# Side-chain swaps in a minibinder against a Methylobacterium ferredoxin domain

The starting design is a 66-residue helical minibinder that lays its first and third helices against a (2Fe-2S) ferredoxin domain-containing protein from Methylobacterium. All structures and outcomes here are computed predictions, untested by experiment.

Target sequence: MASRSPARRTRNGHPDLAKHEKDTTVRTAKSGYSDIVLVCAKCTKRVGLKKDEIRGRLKREVKRRGLGGMTRVVSTGCLGPCPKRFVAVATSFSLSRNRIVLIDPEGNAEQALDTVYPPARRSE

Starting binder: SLTREAILAMMAYVEQKVRQLGGGKLTDKQKKRIIDDTTETLVMNGISRFEARQLAKAILKAAMEQ

The predicted pose of the binder on its target:
Amino acid sequence: MASRSPARRTRNGHPDLAKHEKDTTVRTAKSGYSDIVLVCAKCTKRVGLKKDEIRGRLKREVKRRGLGGMTRVVSTGCLGPCPKRFVAVATSFSLSRNRIVLIDPEGNAEQALDTVYPPARRSE
Amino acid sequence: SLTREAILAMMAYVEQKVRQLGGGKLTDKQKKRIIDDTTETLVMNGISRFEARQLAKAILKAAMEQ
């Protein structure tokens, strides 16, 4: 491993200089999206809603939070669990932990998205 | 996690592939190949085949809606 001690870089990698890792910040713009959200359309219909209702709530709330370019919300078929009174939703995060998120269809869009992406720390 | 990183990498890969193939008007053969390849990659990264197929379809759908 060519990992070097920081103390040796006072000359700043010098070589130069041809290193691609430089201090330019031109790449600080937001990169592509950061997640995909899968919403079970069958669960949505089972709780008495139009098949795109929960997807629409989540997509609108993602947009209101300024995350519209970073998060894709897509209807999908069955995710496995088919609860009677909740809508099953998955993200890359929940799938990596073998979990399915369950959304209360009676809640509002903000509550639904908070269920999908819980706040790390509530401020109030 | 490595599984989440694999999912995000497949999203980027599929978006690039869709662009290479002319955007959102893909043939059924092209769609099937992308879904099958993406599914296999996701399975190799620890996602069940059932979930991987649903995820691959969703990733492609999202990419084509761009």
């Amino acid at each position: 491993m060519a990992s070097r001690s920081p103390a040796r870089r006072t000359r700043n990698g010098h070589p130069d200089l041809a290193k691609h890792e430089k201090d330019t910040t031109v790449r600080t713009a937001k990169s592509g999206y950061s997640d995909i959200v899968l919403v079970c359309a069958k669960c949505t219909k089972r709780v008495g809603l139009k098949k795109d209702e929960i997807r629409g709530r989540l997509k609108r709330e993602v947009k209101r939070r300024g995350l519209g370019g970073m998060t894709r919300v897509v209807s999908t078929g069955c995710l496995g669990p088919c609860p009677k009174r909740f809508v099953a939703v998955a993200t890359s995060f929940s799938l990596s932990r073998n979990r399915i998120v369950l959304i209360d269809p009676e809640g509002n869009a903000e509550q639904a998205l908070d269920t999908v992406y819980p706040p790390a720390r509530r401020s109030e | 996690s490595l599984t989440r990183e694999a999912i995000l990498a497949m999203m980027a890969y599929v978006e690039q592939k869709v662009r290479q193939l002319g955007g959102g008007k893909l043939t059924d053969k092209q769609k099937k190949r992308i879904i099958d390849d993406t599914t296999e990659t996701l399975v190799m990264n620890g996602i069940s085949r059932f979930e991987a197929r649903q995820l691959a379809k969703a990733i492609l759908k999202a990419a084509m809606e761009q």

On binder helix 1, Thr3, Arg4 and Ile7 meet the target helix spanning Ser92 to Ser96. Further along, Met11 rests on target Tyr33, Asp35 and Ile36, and Glu15 pairs with target Arg72. On binder helix 3, Phe50 and Gln54 sit against the target's Thr76 to Leu79 stretch, while Leu55, Ala58, Lys61 and Ala62 cover the target strand residues Leu38, Arg72 and Val74.

Each candidate makes one swap in the current lead, meaning the best binder so far.

## Glu15 to His

Swapped into the starting design, Glu15 to His impairs predicted binding. The glutamate forms a salt bridge with target Arg72 and both touches and hydrogen-bonds to target Tyr33. Histidine is mostly neutral, so losing the charge pair is a plausible cause, though the variant cannot be placed reliably enough to check.

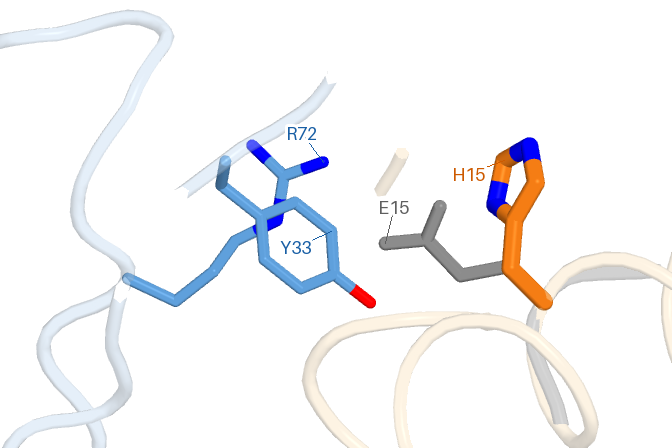
Glu15 to His laid onto the earlier pose near target Tyr33 and Arg72, with the old side chain gray, the new one orange and target residues blue. Here and below, any dashes link polar atoms that lie close in one sampled model; some don't hold up in repeat predictions, and the text doesn't count them.

## Ile7 to Val

The way I see it, Ile7 to Val is a loss for predicted binding. Isoleucine leans on target Ser92 and Leu95. Valine is one carbon smaller and may fall short of that helix, but its modelled position is uncertain.

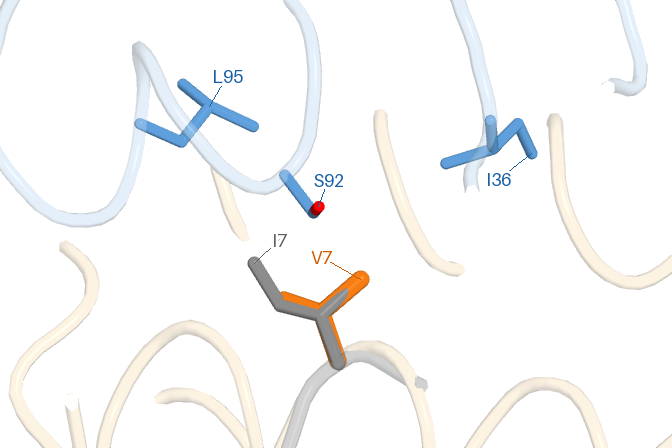
Ile7 to Val on the earlier pose, with target Ile36, Ser92 and Leu95.

## Lys61 to Ile

For binding to the target, Lys61 to Ile is predicted to be highly beneficial. Both side chains touch target Val74, but isoleucine offers that nonpolar residue a branched hydrocarbon surface without bringing a charge along.

The binder also shifts: its Glu51 and Leu55 pick up target Leu95, while its Gln54 gives up a hydrogen bond to target Thr76. I suspect both the hydrophobic match and the new seating contribute. This candidate becomes the current lead.

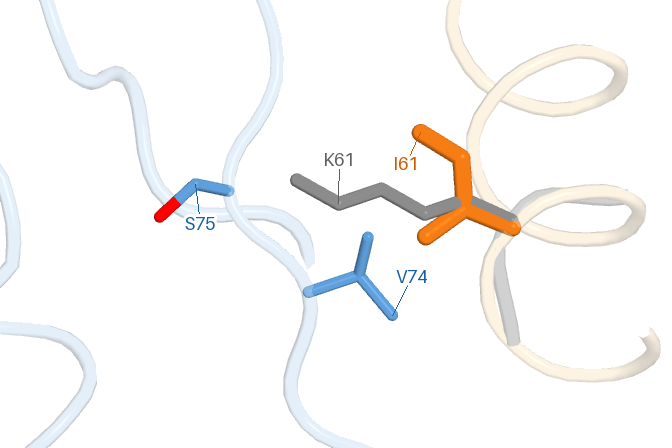
Lys61 to Ile with target Val74 and Ser75, the old binder laid onto the new pose.

## Phe50 to Glu

The modelled interaction of the Phe50 to Glu variant loses a lot of strength against the current lead. The phenyl ring lies across target Cys78, Leu79 and Gly80, and with glutamate no dependable arrangement emerges. A carboxylate is costly to pull out of water and probably cannot replace a broad nonpolar face on this loop.

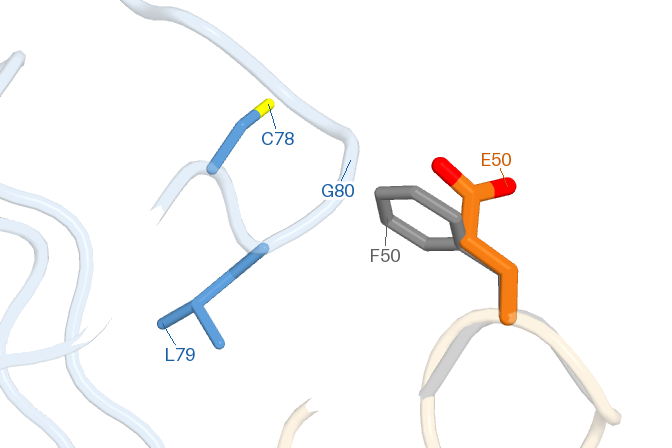
Phe50 to Glu on the earlier pose, with target Cys78, Leu79 and Gly80.

## Glu15 to Arg

The predicted binding verdict on Glu15 to Arg: much worse. In the current lead the glutamate only grazes target Ser31 and Tyr33, so a broken salt bridge is not the explanation. Arginine might be repelled by target Arg72, and a preference for negative charge would fit the histidine result too, but the variant's placement is too uncertain to tell.

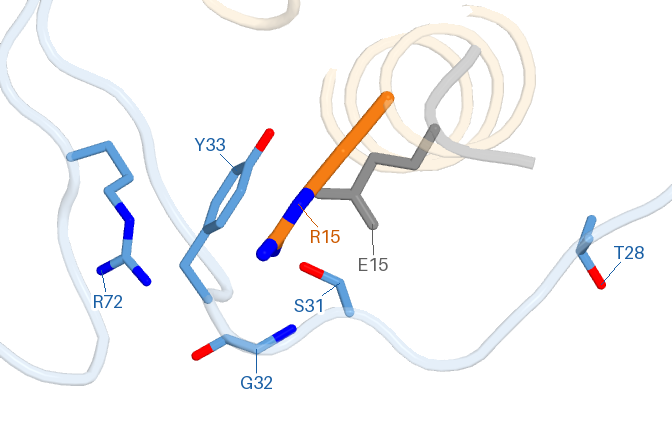
Glu15 to Arg, with target residues including Ser31, Tyr33 and Arg72.

## Phe50 to His

Here's my read on Phe50 to His: a large expected loss in affinity. Histidine hydrogen-bonds to the backbone of target Cys78 but gives up phenylalanine's packing along that loop. The binder moves as well, parting its Met11 from target Tyr33 and its Leu55 from target Leu95. Taken with the glutamate result, this suggests the site needs hydrophobic coverage more than a polar partner.

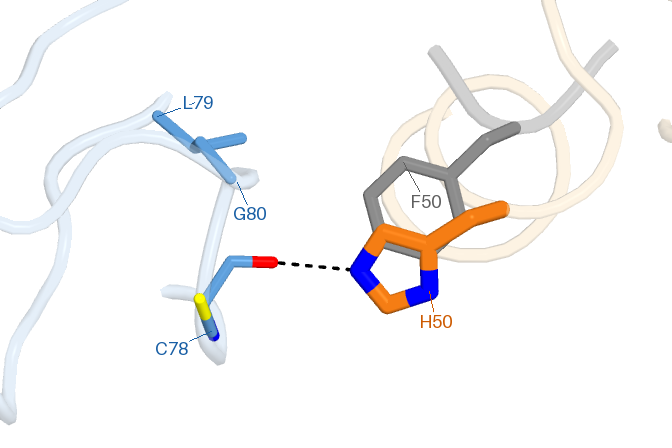
Phe50 to His beside target Cys78, Leu79 and Gly80.

## Arg19 to Leu

Put into the current lead, Arg19 to Leu leaves predicted binding about the same. Neither residue holds a lasting contact with the target from this spot on helix 1, which probably explains the indifference. The current lead keeps Arg19.

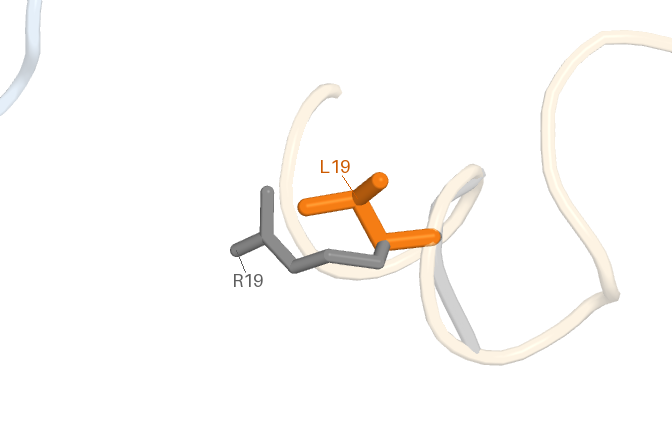
Arg19 to Leu, the old binder laid onto the new pose, with no target residue close enough to draw.

## Gln16 to Phe

As I see it, Gln16 to Phe is a heavy loss for modelled binding. This helix 1 glutamine has no regular partner on the target, and the variant finds no convincing way to sit. The contacts do not explain the drop.

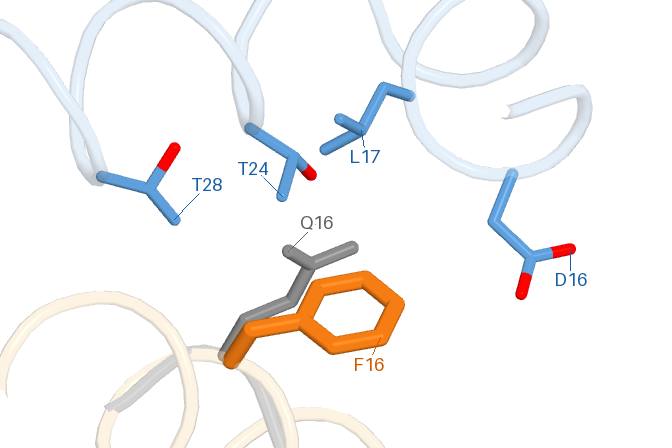
Gln16 to Phe on the earlier pose, with target Asp16, Leu17, Thr24 and Thr28.

## Ile59 to Tyr

For predicted binding, Ile59 to Tyr is very harmful. The helix 3 isoleucine just brushes target Ile36, and tyrosine leaves the complex poorly defined. My guess is that the long ring and its hydroxyl crowd either the interface or the binder's own core.

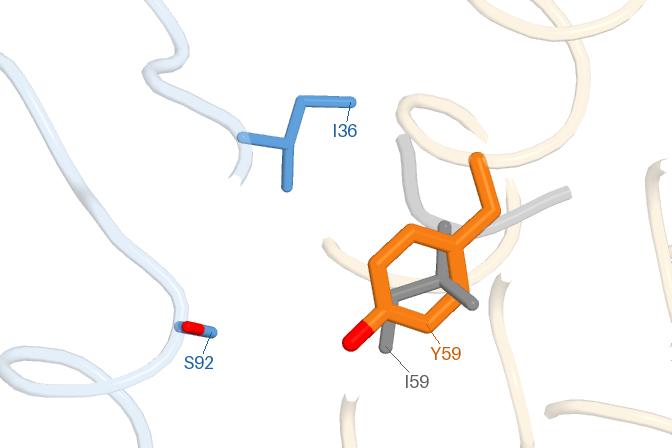
Ile59 to Tyr near target Ile36 and Ser92.

## Ile7 to Leu

With Ile7 to Leu, the computed interaction is far weaker than the current lead's. Isoleucine rests on target Ser92, whereas the leucine variant has no trustworthy placement. The two are the same size but branch differently. Since valine also loses ground, the position seems to need both isoleucine's length and its branch next to the backbone.

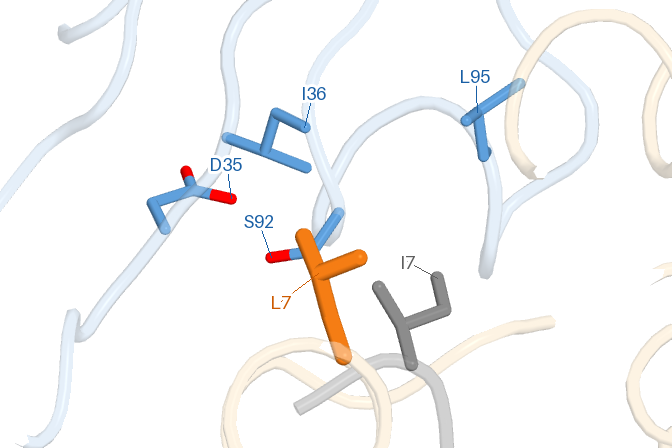
Ile7 to Leu on the earlier pose, with target Asp35, Ile36, Ser92 and Leu95.

## Ala12 to Val

The verdict on Ala12 to Val: predicted binding worsens sharply. This helix 1 alanine makes no persistent target contact, and the variant cannot be positioned with confidence. Added bulk or valine's poorer fit to a helix could be responsible, but the contacts offer no answer.

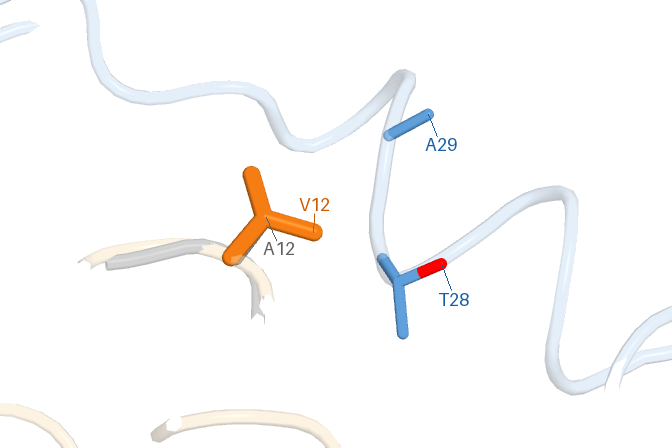
Ala12 to Val on the earlier pose, with target Thr28 and Ala29.

## Leu8 to Phe

I read Leu8 to Phe as a major loss in predicted affinity. Leucine sits on helix 1 against target Ser34, and phenylalanine gives no clear bound arrangement. A larger, rigid ring may not fit so close to that target loop.

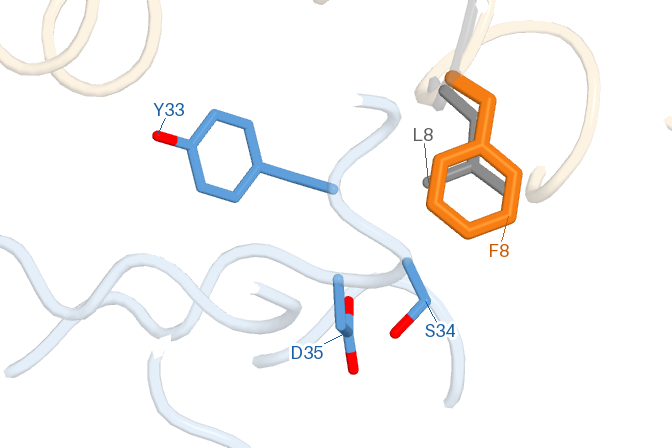
Leu8 to Phe on the earlier pose, with target Tyr33, Ser34 and Asp35.

## Leu2 to Ala

Swapped into the current lead, Leu2 to Ala boosts predicted binding. Neither side chain, at the very start of helix 1, stays in touch with the target, so the contacts do not account for the gain and any effect is presumably indirect. Ala2 is carried forward alongside Ile61.

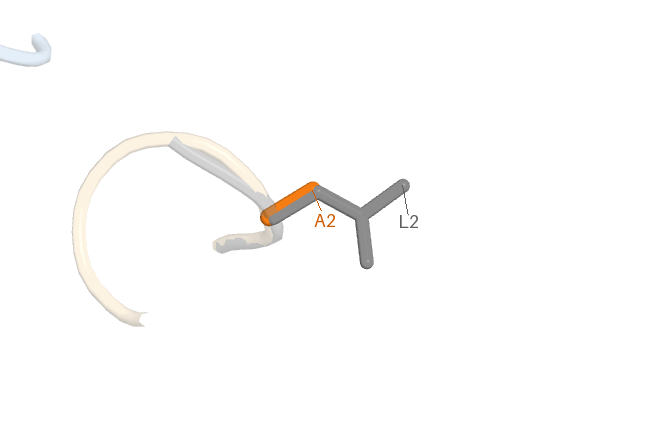
Leu2 to Ala, the old binder laid onto the new pose, with no target residue within drawing range.

## Leu55 to Ile

To my eye, Leu55 to Ile is a big loss for computed binding. From helix 3, leucine bridges Leu38 on a target strand and Leu95 on a target helix. Isoleucine keeps only Leu95, and the binder shifts. Leucine's fork lies further from the backbone, which probably lets it reach both.

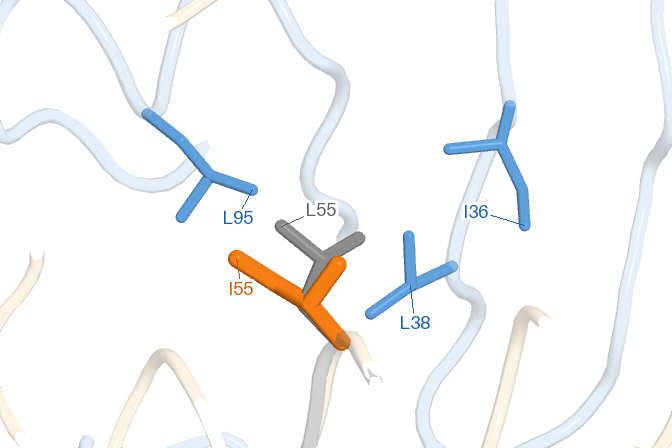
Leu55 to Ile among target Ile36, Leu38 and Leu95.

## Ala62 to Trp

For binding to the target, Ala62 to Trp is predicted to be severely harmful. Alanine's methyl group already touches target Arg72, and with tryptophan the model settles on no reliable complex. There is likely too little room for an indole between helix 3 and the target strand.

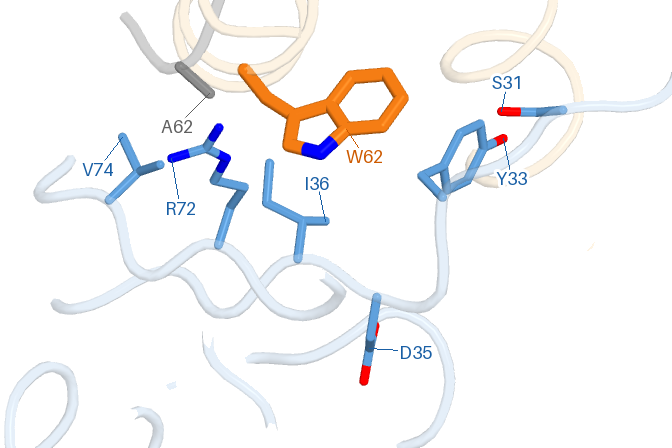
Ala62 to Trp, with target residues including Tyr33, Ile36, Arg72 and Val74.

## Ala12 to Met

The Ala12 to Met variant loses a great deal of predicted strength against the current lead. Neither residue engages the target consistently, so the cause is unclear. Methionine is comfortable in helices, which makes size a better common explanation for this and the valine result than helix preference.

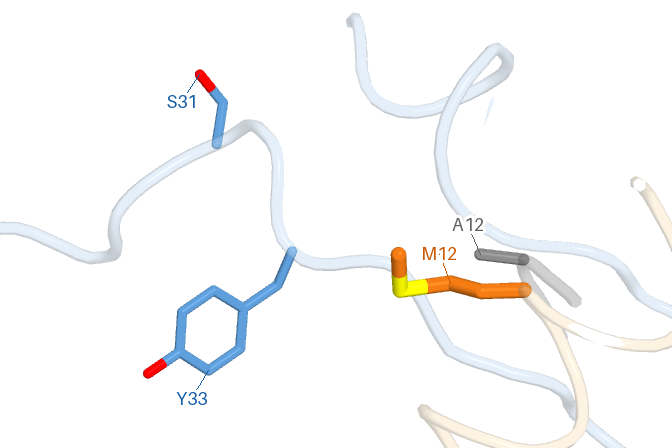
Ala12 to Met near target Ser31 and Tyr33.

## Glu51 to Leu

The predicted binding verdict on Glu51 to Leu: improved. Glutamate on helix 3 lies against target Leu95, and leucine keeps that contact while adding target Asn98. It probably helps to replace a charge beside a nonpolar target residue with hydrocarbon. This candidate becomes the current lead.

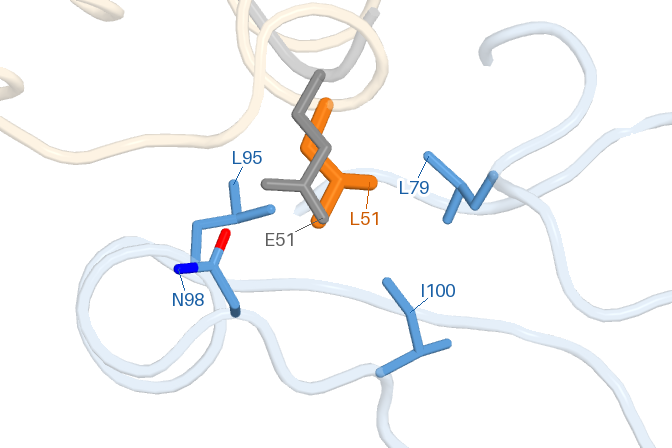
Glu51 to Leu with target Leu79, Leu95, Asn98 and Ile100.

## Leu2 to Ala, Glu51 to Leu and Lys61 to Ile together

The best design overall carries these three swaps. It ranks far above the start, and its interface is predicted with confidence.

Final binder: SATREAILAMMAYVEQKVRQLGGGKLTDKQKKRIIDDTTETLVMNGISRFLARQLAKAILIAAMEQ

Its model also shows a hydrogen bond from the backbone of binder Ser48 to target Asn98, and a salt bridge from binder Glu65 to target Arg55. Neither can be assigned to a particular swap.

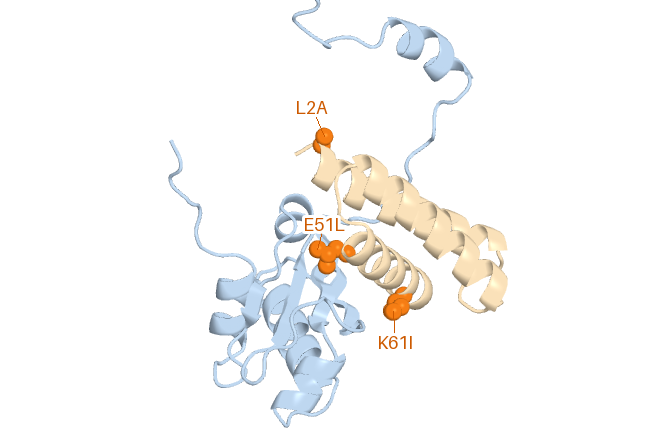
The final complex, with the target pale blue, the binder pale orange and side chains that differ from the start as orange spheres.

## What this target wants from a binder

The predictions favor a hydrophobic, closely fitted face on binder helix 3. That means phenylalanine at 50 over the target's Cys78 to Gly80 loop, leucine at 51 against target Leu95, leucine at 55 spanning target Leu38 and Leu95, and isoleucine at 61 on target Val74.

On binder helix 1, they favor Ile7 against target Ser92, Leu8 by target Ser34, and glutamate over histidine or arginine at 15. Binder Arg4 hydrogen-bonds to target Ser34 and Ser92, and binder Met11 covers target Tyr33 and Ile36, though no swap probes either.

The models argue against polar replacements for binder Phe50 and against extra bulk at binder positions 8, 12, 16, 59 and 62. They also discourage treating leucine, isoleucine and valine as interchangeable, since at positions 7 and 55 the shape of the side chain appears to matter as well as its hydrophobicity.